# Mutating a nanobody against a putative bacterial endonuclease

The target was a putative endonuclease from bacteria.

Target sequence: MSDWFVYVLRCGDGSLYTGITTDVARRLAEHASGGPRAAKYLRGRGPLELAFSVPVGGKSAALSLEGWIKRLPKRRKELFVTGLLLWPGQG

Starting nanobody, numbered sequentially along the chain: QVQLQESGGGLVQPGGSLRLSCAASGFIEGIILMYWVRQAPGEGREWVSVILTKSGTTYYADSVKGRFTIARDNVKNTLYLLMDSLKSDDTAVYYCAAAEQSRSRGRGKTHWGQGTQVTVSS

A model of the two together, with the target as the first chain:
């Protein structure tokens, strides 16, 4: 059983995208390629950069942190990905 | 800290070939994928090709598929971009990038090289 990760991507237009996966490398490459496995929201928003990634164990924990990040206003998401805002479920 | 240094750019005629290199040094164990991005004058950055470091799986932008090949030498920790059938539209600064994933409660990070100029002149 692989760990679940929460990850945040920086898009070419400067926006941030949050997702979960068990394999960050595969998922980022899928998004970058723009094929049918890429998130619809990310099509045409390349190039994509990995801004943040953390293992969180189970899928439920990943979904919880993903939701928390998605509800942040853009300014606070920026502080989060740089480490200036810590997440409450970290250990 | 991961450091990336590109080389191999230059001036080439249309139809020509070049091989770009990106030497990676420092603490590279966390690098999960490496890729090439290019930026033409006055344009935004465009992804070119990606390789996953664990599986070796590769991906290409449609604009370069069939003409460019991404490869990695795991012993030398060097990423390559083999460019064939070059066109004027390929003129750009080419950047090497590496995505780092922390296995602890740390952050992922993208590392960038300084770029190497490729000019395809008519």
């Amino acid at each position: 059983m692989s760990d679940w990760f929460v990850y945040v991507l920086r898009c070419g237009d400067g926006s941030l995208y949050t997702g979960i996966t068990t394999d960050v490398a595969r998922r980022l490459a899928e998004h970058a390629s723009g094929g049918p496995r890429a998130a619809k929201y990310l099509r045409g928003r390349g190039p994509l950069e990995l801004a943040f990634s953390v293992p969180v164990g189970g899928k439920s924990a990943a979904l919880s942190l993903e939701g928390w990040i998605k509800r942040l206003p853009k300014r606070r998401k920026e502080l989060f990905v740089t480490g200036l805002l810590l997440w409450p479920g970290q250990g | 800290q991961v450091q990336l240094q590109e080389s191999g750019g230059g001036l080439v005629q249309p139809g020509g070939s070049l091989r770009l290199s990106c030497a990676a040094s420092g603490f590279i164990e966390g690098i999960i994928l490496m890729y090439w991005v290019r930026q033409a004058p006055g344009e935004g950055r465009e992804w070119v090709s990606v390789i996953l470091t664990k599986s070796g799986t590769t991906y290409y932008a449609d604009s370069v598929k069939g003409r460019f090949t991404i490869a990695r030498d795991n012993v030398k920790n060097t990423l390559y971009l083999l460019m064939d059938s070059l066109k004027s539209d390929d003129t750009a600064v080419y950047y090497c990038a590496a995505a780092e994933q922390s296995r602890s409660r740390g952050r992922g990070k993208t590392h960038w090289g300084q770029g190497t100029q490729v000019t395809v002149s008519s």

Every structure and every effect on binding described here was computed, not measured.

## Round 1: Y59L and R105N

My guess from the prediction was that Y59L with R105N weakened binding. The binder's Tyr59, in CDR2, had rested against Ala29 and Ser33 on a target helix, while its Arg105, in CDR3, had reached target Gln90.

The mutant could not be placed on the target with confidence. Both replacements were shorter and may have fallen short of their partners, but their effects could not be separated. The starting design remained the current lead.

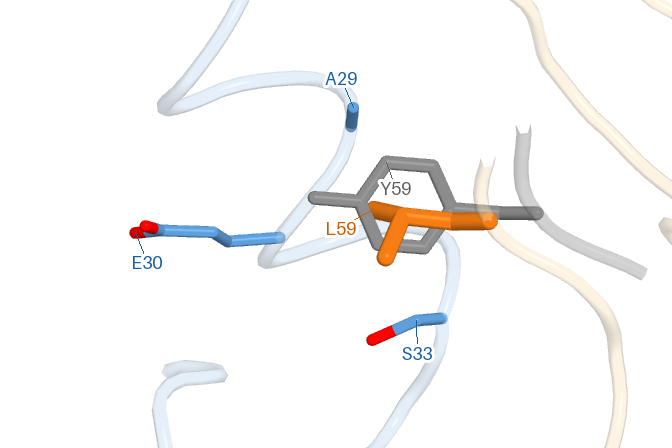
Y59L near target Ala29, Glu30 and Ser33, with the old side chain in gray, the new one in orange and target residues in blue. These views use one predicted model apiece and draw its polar contacts as dashes; some don't hold up in repeat predictions, and the text doesn't count them.

## Round 2: I32V and T110A

Predicted binding under I32V and T110A was impaired. The binder's Ile32, in CDR1, had leaned on Val24 and Ala25 of the target helix. Its Thr110, in CDR3, had touched target Glu49 and hydrogen-bonded to the backbone of target Leu50.

No reliable pose emerged. Valine offered less nonpolar surface and alanine had no hydroxyl, so either could have contributed. Neither was kept.

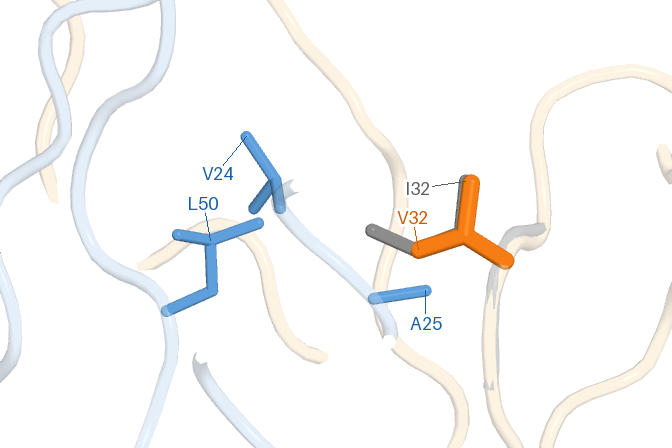
I32V beside target Val24, Ala25 and Leu50, with the variant laid onto the earlier pose.

## Round 3: Y35A

Y35A appeared detrimental to modelled binding. The binder's Tyr35, in CDR1, had hydrogen-bonded to the backbone of Leu48 in a target loop, and with alanine there the complex became uncertain.

The likely cost was that bond and the ring that positioned it, although a cavity on the nanobody's own surface could also have mattered. Tyrosine stayed.

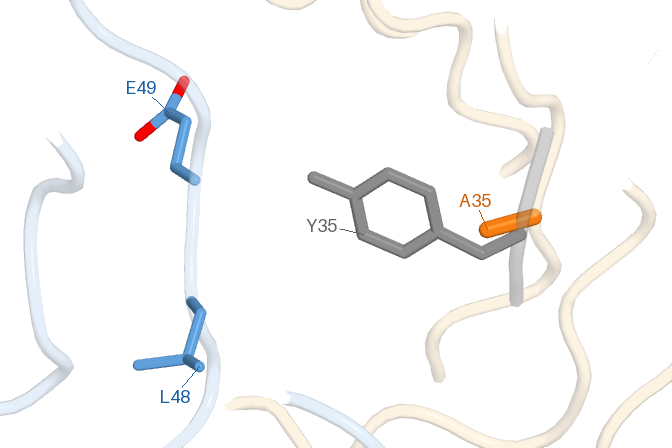
Y35A beside target Leu48 and Glu49.

## Round 4: I32V

The I32V variant was expected to bind more weakly than the current lead. It gave no dependable pose to compare with isoleucine's fit against target Val24 and Ala25.

This isolated one mutation from round 2 and showed that removing a single methylene was enough to hurt the prediction. Presumably those small, nonpolar helix residues needed isoleucine's extra reach. The mutation was dropped.

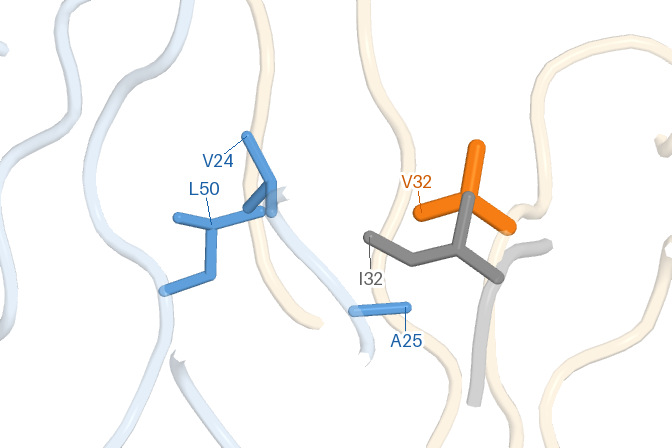
I32V with target Val24, Ala25 and Leu50.

## Round 5: G108A and K109F

If I had to sum up the prediction for G108A with K109F in a word, it would be "better". In CDR3, Gly108 had only grazed the target strand from Leu50 to Ser53. Ala108 settled against target Leu50 and Ala51 and made a backbone-to-backbone hydrogen bond with the latter. The binder's Phe109, like the lysine before it, merely brushed target Leu50 in this model.

Elsewhere, binder Gly106 gained a backbone hydrogen bond with target Ser53, binder Val50 met target Ala29, and binder Trp112 met target Pro47. The binder's Ala99 lost its contact with target Leu50, and its Gln101 left target Phe5 and Val24.

Alanine is less flexible than glycine and may have steadied the loop along the strand, though this round could not divide the credit. Both mutations were carried forward.

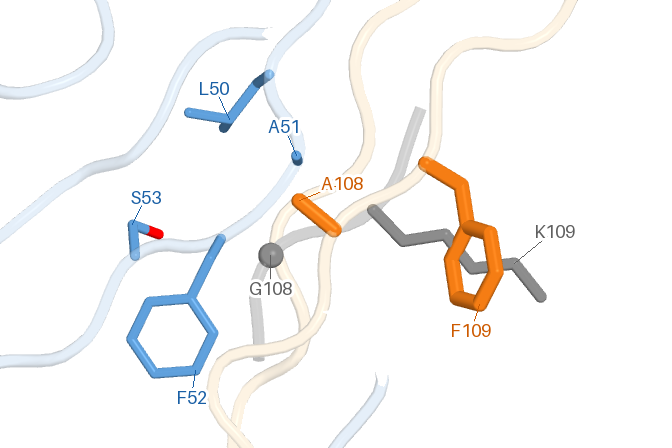
G108A and K109F along target Leu50, Ala51, Phe52 and Ser53.

## Round 6: T110L

My reading of the prediction was that T110L greatly weakened binding. In the current lead, binder Thr110 sat against Glu49 on the target strand, and the leucine variant found no convincing placement.

A larger, purely nonpolar side chain probably fitted poorly beside a carboxylate and the strand's polar backbone. Leucine also lacked the beta branching that helps threonine favor an extended chain. Threonine was retained.

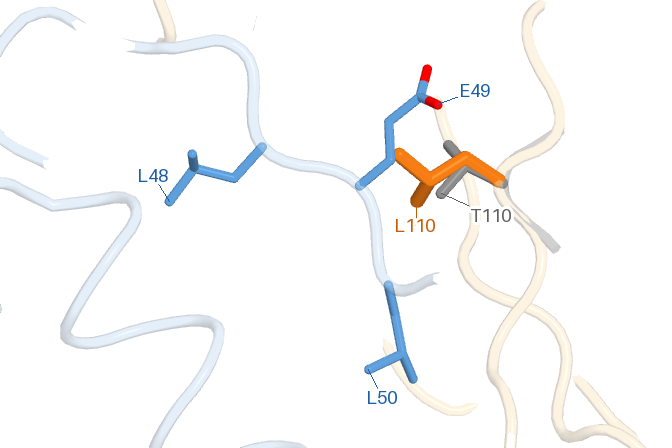
T110L near target Leu48, Glu49 and Leu50, with the variant laid onto the earlier pose.

## Round 7: R107H and A108F

Computed binding under R107H and A108F was severely impaired. The binder's Arg107, in CDR3, had touched target Thr82, while its Ala108 lay close enough to target Leu50 and Ala51 to pair backbones with Ala51.

The new complex was too uncertain to read. A phenyl ring in a methyl's place might have pushed the loop off the strand, but histidine could have contributed too. Both were discarded.

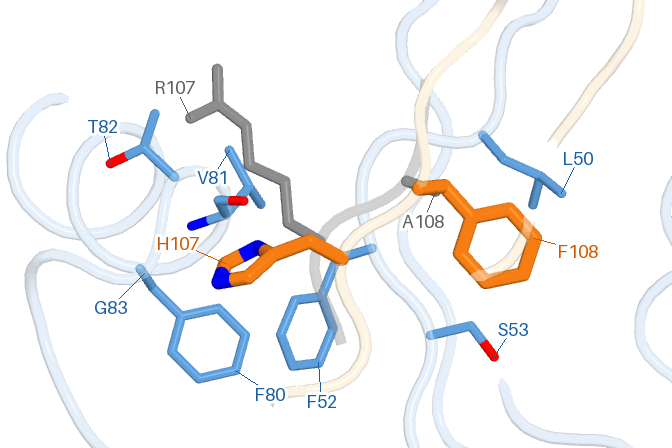
A108F and R107H among target Leu50, Phe52, Ser53 and Phe80 through Gly83.

## Round 8: L33D and R107F

L33D with R107F appeared highly detrimental to predicted binding. The binder's Leu33, in CDR1, had covered Ala25 and Leu28 on the target helix, and its Arg107 had rested on target Thr82.

There was no trustworthy pose afterward. I suspected the aspartate, because burying a charge against nonpolar side chains strips away its water without supplying a partner. It was never tested alone, however, and the current lead stayed as it was.

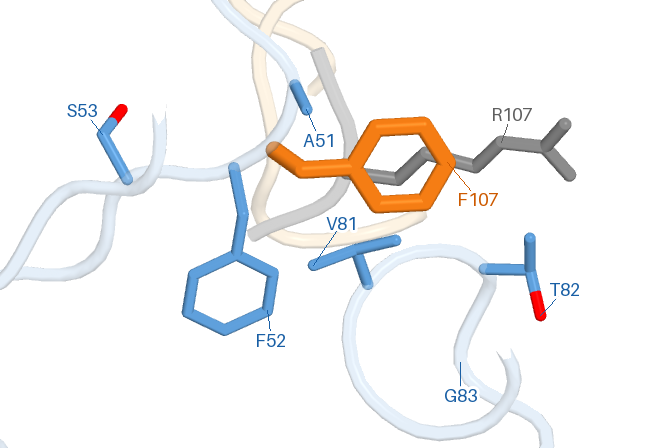
R107F near target Ala51 through Ser53 and Val81 through Gly83, with the variant laid onto the earlier pose.

## Round 9: R107Y and A108F

The variant carrying R107Y and A108F was expected to bind far more weakly than the current lead. The binder's contacts with target Thr82, Leu50 and Ala51 were again at stake, and again no clear binding mode emerged.

Sharing A108F with round 7 made crowding at the strand a plausible explanation. Still, both rounds also put a ring at binder position 107, so the cause remained open. Neither mutation was adopted.

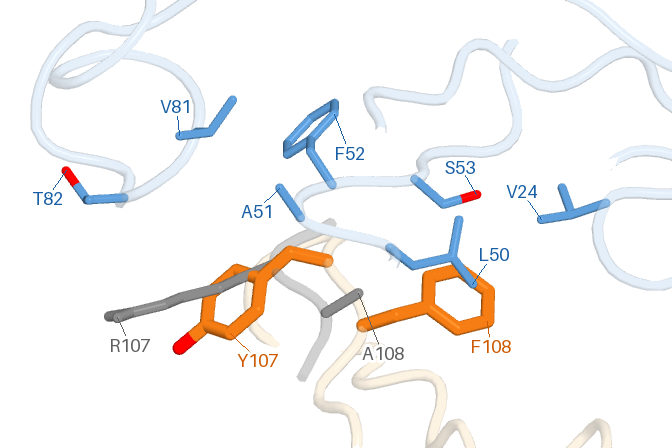
A108F and R107Y with target Val24, Leu50 through Ser53, Val81 and Thr82.

## Round 10: V50T and R103H

In brief, the prediction for V50T with R103H was "much better". The binder's Val50, in CDR2, had pressed on target Ala29, whereas threonine only skimmed it. In CDR3, Arg103 had lacked a steady partner, but His103 lay against target Phe5. The binder's Thr110 also recovered its hydrogen bond to the backbone of target Leu50.

A compact ring may have suited the aromatic Phe5 better than a long, mobile arginine did. Threonine kept valine's shape while adding polarity and could have helped indirectly. Neither was isolated, and both entered the current lead.

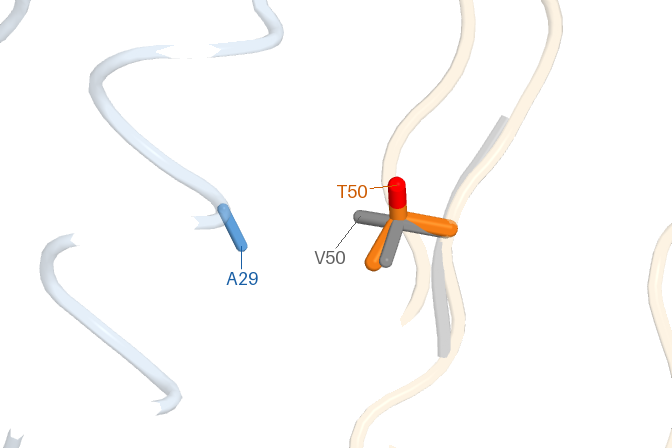
V50T beside target Ala29.

## Round 11: A108G

My guess from the model was that A108G weakened binding. The binder's Ala108 had contacted target Leu50, Ala51 and Phe52, with a backbone hydrogen bond to Ala51. Glycine made only glancing contact with that strand.

The binder also lost its Gly106 bond to target Ser53 and its Arg107 contact with target Thr82. A new salt bridge from framework Arg45 to target Glu49 did not compensate, nor did the return of binder Ala99 and Gln101 to target Leu50 and Phe5.

This reversal showed that alanine contributed in its own right. Glycine has the same backbone hydrogen-bonding groups, so the methyl probably helped by packing and by holding the loop in position. Ala108 stayed.

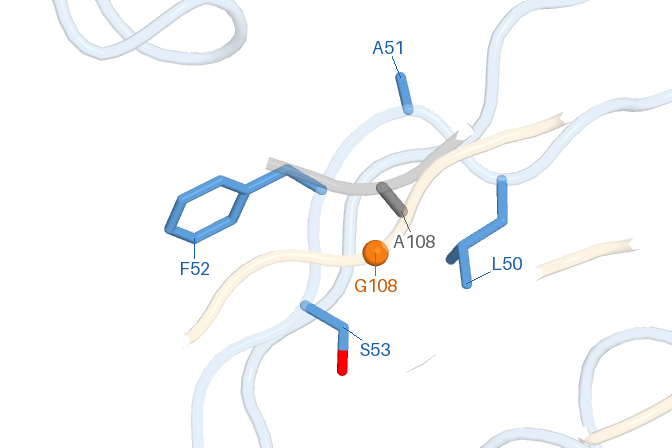
A108G along target Leu50, Ala51, Phe52 and Ser53.

## Round 12: I32V and Y59F

Modelled binding under I32V and Y59F was badly impaired, and the nanobody adopted a different pose. Binder position 32 moved from target Val24 and Ala25 to Val54, while binder position 59 left target Ala29 for Ser64, Leu65 and Trp68.

I took these new contacts as a sign that the original fit had been undermined. I32V had already hurt alone in an earlier design, so the cost of removing the tyrosine hydroxyl was unclear. The pair was rejected.

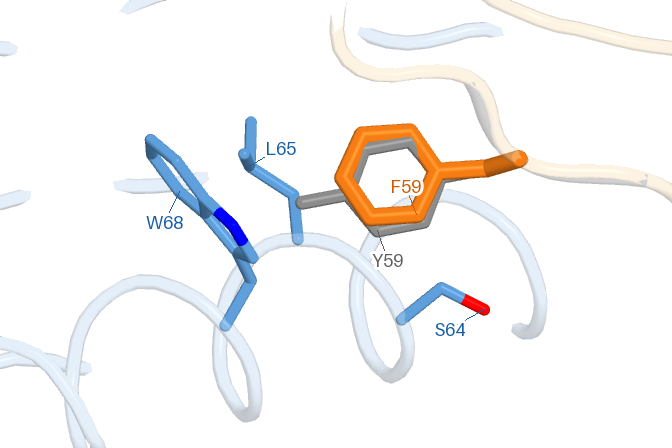
Y59F near target Ser64, Leu65 and Trp68, with the old binder laid onto the new pose.

## Round 13: L52W and G106Q

L52W with G106Q appeared very damaging to computed binding. The binder's Leu52, in CDR2, had nestled against target Ala25 and Arg26, and its Gly106 had paired backbones with target Ser53.

The variant's placement was unresolved. Tryptophan may have been too bulky against the helix, or glutamine may have resisted a loop shape that glycine adopted easily. Neither was carried forward.

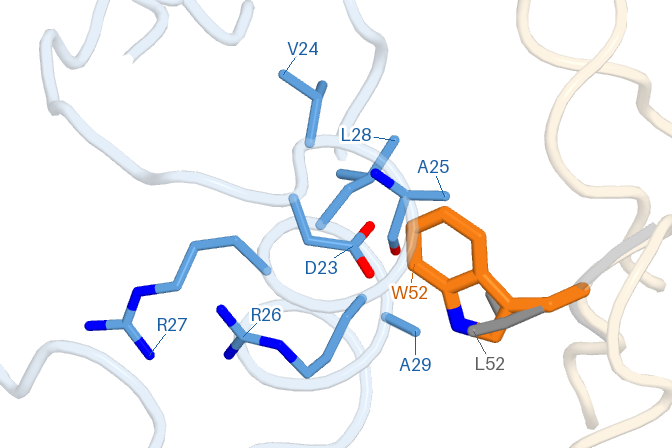
L52W beside target Asp23 through Ala29, with the variant laid onto the earlier pose.

## Round 14: R107S

The R107S variant was predicted to bind more strongly than the current lead. The binder's Arg107 had touched target Thr82, whereas serine had no lasting target contact.

Binder Ala99 regained target Leu50, and binder Gln101 exchanged a hydrogen bond to target Ser53 for packing against Phe5 and Val24. The binder also lost the Gly106 bond to target Ser53 and the Ala108 contact with target Leu50.

A small polar residue perhaps let CDR3 settle more comfortably. The contacts alone did not explain the gain, since similar shifts had accompanied the setback in round 11. R107S joined the current lead.

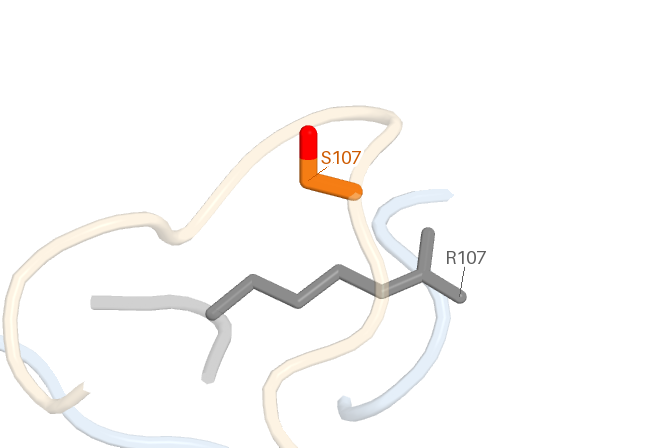
R107S with the old binder laid onto the new pose and no target residue close enough to draw.

## Round 15: Y35R and F109Y

Summed up briefly, the prediction for Y35R with F109Y was "far worse". The binder's Tyr35 had still bonded to the backbone of target Leu48, and its Phe109 by now lay along the target strand from Leu50 to Ser53.

No credible pose followed. Arginine replaced a rigid ring with a flexible, charged chain where alanine had already fared poorly. The added hydroxyl at binder position 109 might also have been awkward to bury. Both mutations were left behind.

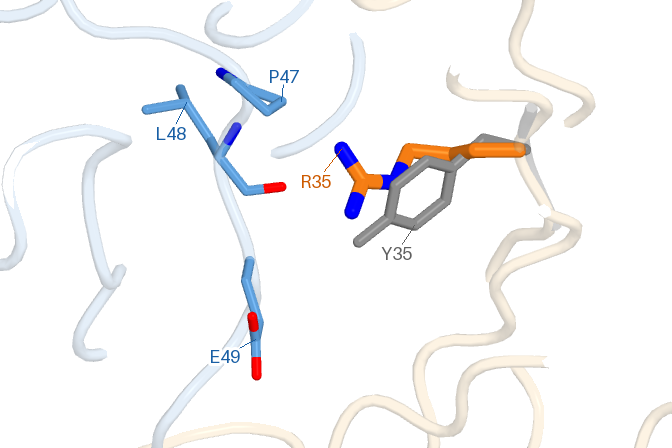
Y35R near target Pro47, Leu48 and Glu49, with the variant laid onto the earlier pose.

## Round 16: Y59T and S104D

Going by the prediction, my guess was that Y59T with S104D sharply weakened binding. The binder's Tyr59 had reached target Ala29, but threonine held no steady contact, and the pose shifted. Binder position 104, in CDR3, had no consistent partner as either serine or aspartate.

Losing tyrosine's reach to the helix was the visible change, although the new charge could have disturbed CDR3. The current lead was unchanged.

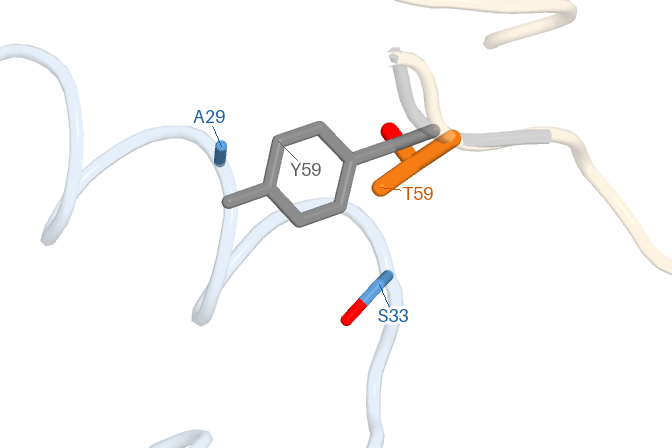
Y59T with target Ala29 and Ser33.

## Round 17: I32V and F109L

Predicted binding under I32V and F109L was greatly impaired. The binder's Val32 kept target Ala25 but lost Val24. Its Leu109 covered target Leu50 through Phe52 without reaching Ser53 as phenylalanine had, and its Ala99 slipped off target Leu50.

Both replacements were still hydrophobic, which suggested that size and shape mattered as well. F109L's share was uncertain because I32V was already suspect. Neither was kept.

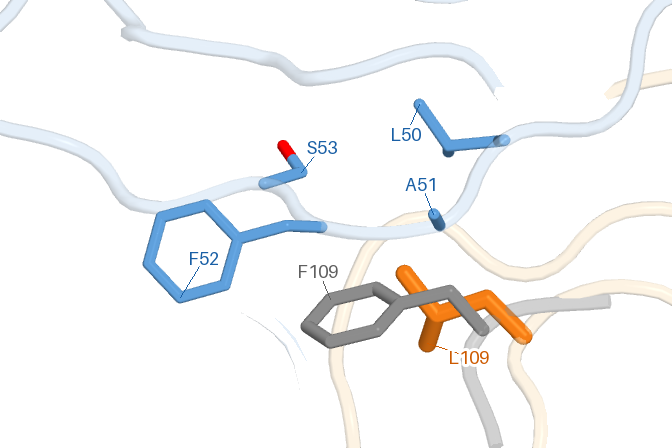
F109L along target Leu50, Ala51, Phe52 and Ser53.

## The resulting design and what the target favored

The best design came from round 14 and carried V50T, R103H, R107S, G108A and K109F. It had a confidently modelled interface and was predicted to bind far better than the starting nanobody.

Final sequence: QVQLQESGGGLVQPGGSLRLSCAASGFIEGIILMYWVRQAPGEGREWVSTILTKSGTTYYADSVKGRFTIARDNVKNTLYLLMDSLKSDDTAVYYCAAAEQSHSRGSAFTHWGQGTQVTVSS

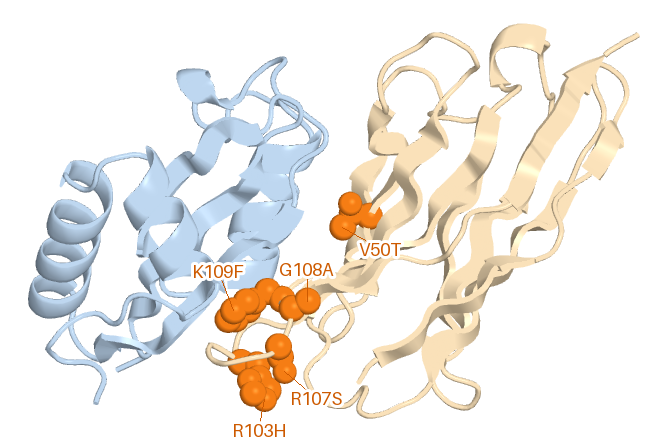
The whole final complex, with the target in pale blue, the binder in pale orange and side chains that differ from the start as orange spheres.

Against the target helix from Val24 to Ser33, the predictions favored keeping the binder's nonpolar and aromatic surface of Ile32, Leu33, Trp47, Leu52 and Tyr59. Of these, only Ile32 was tested alone, and even valine was a poor substitute. At the target loop, they favored binder Tyr35 bonding to the Leu48 backbone. The untested framework residues Val37 and Arg45 sat on target Pro47, and framework Trp112 on target Glu49.

Along the target strand from Glu49 to Ser53, they favored a close-fitting CDR3, with a small alanine at 108, a phenyl ring at 109 and a hydrogen-bonding threonine at 110. Serine was preferred to arginine at binder position 107, and binder Thr50 and His103 were favored as a pair, although neither was a main contact in the final model.

The predictions argued most directly against shrinking binder Ile32, Tyr35 or Ala108, or putting leucine at 110. With less certainty, because the mutations came in pairs, they also disfavored a charge at binder position 33, bulky residues at 52 or 106 through 108, and replacing Tyr59 or Phe109.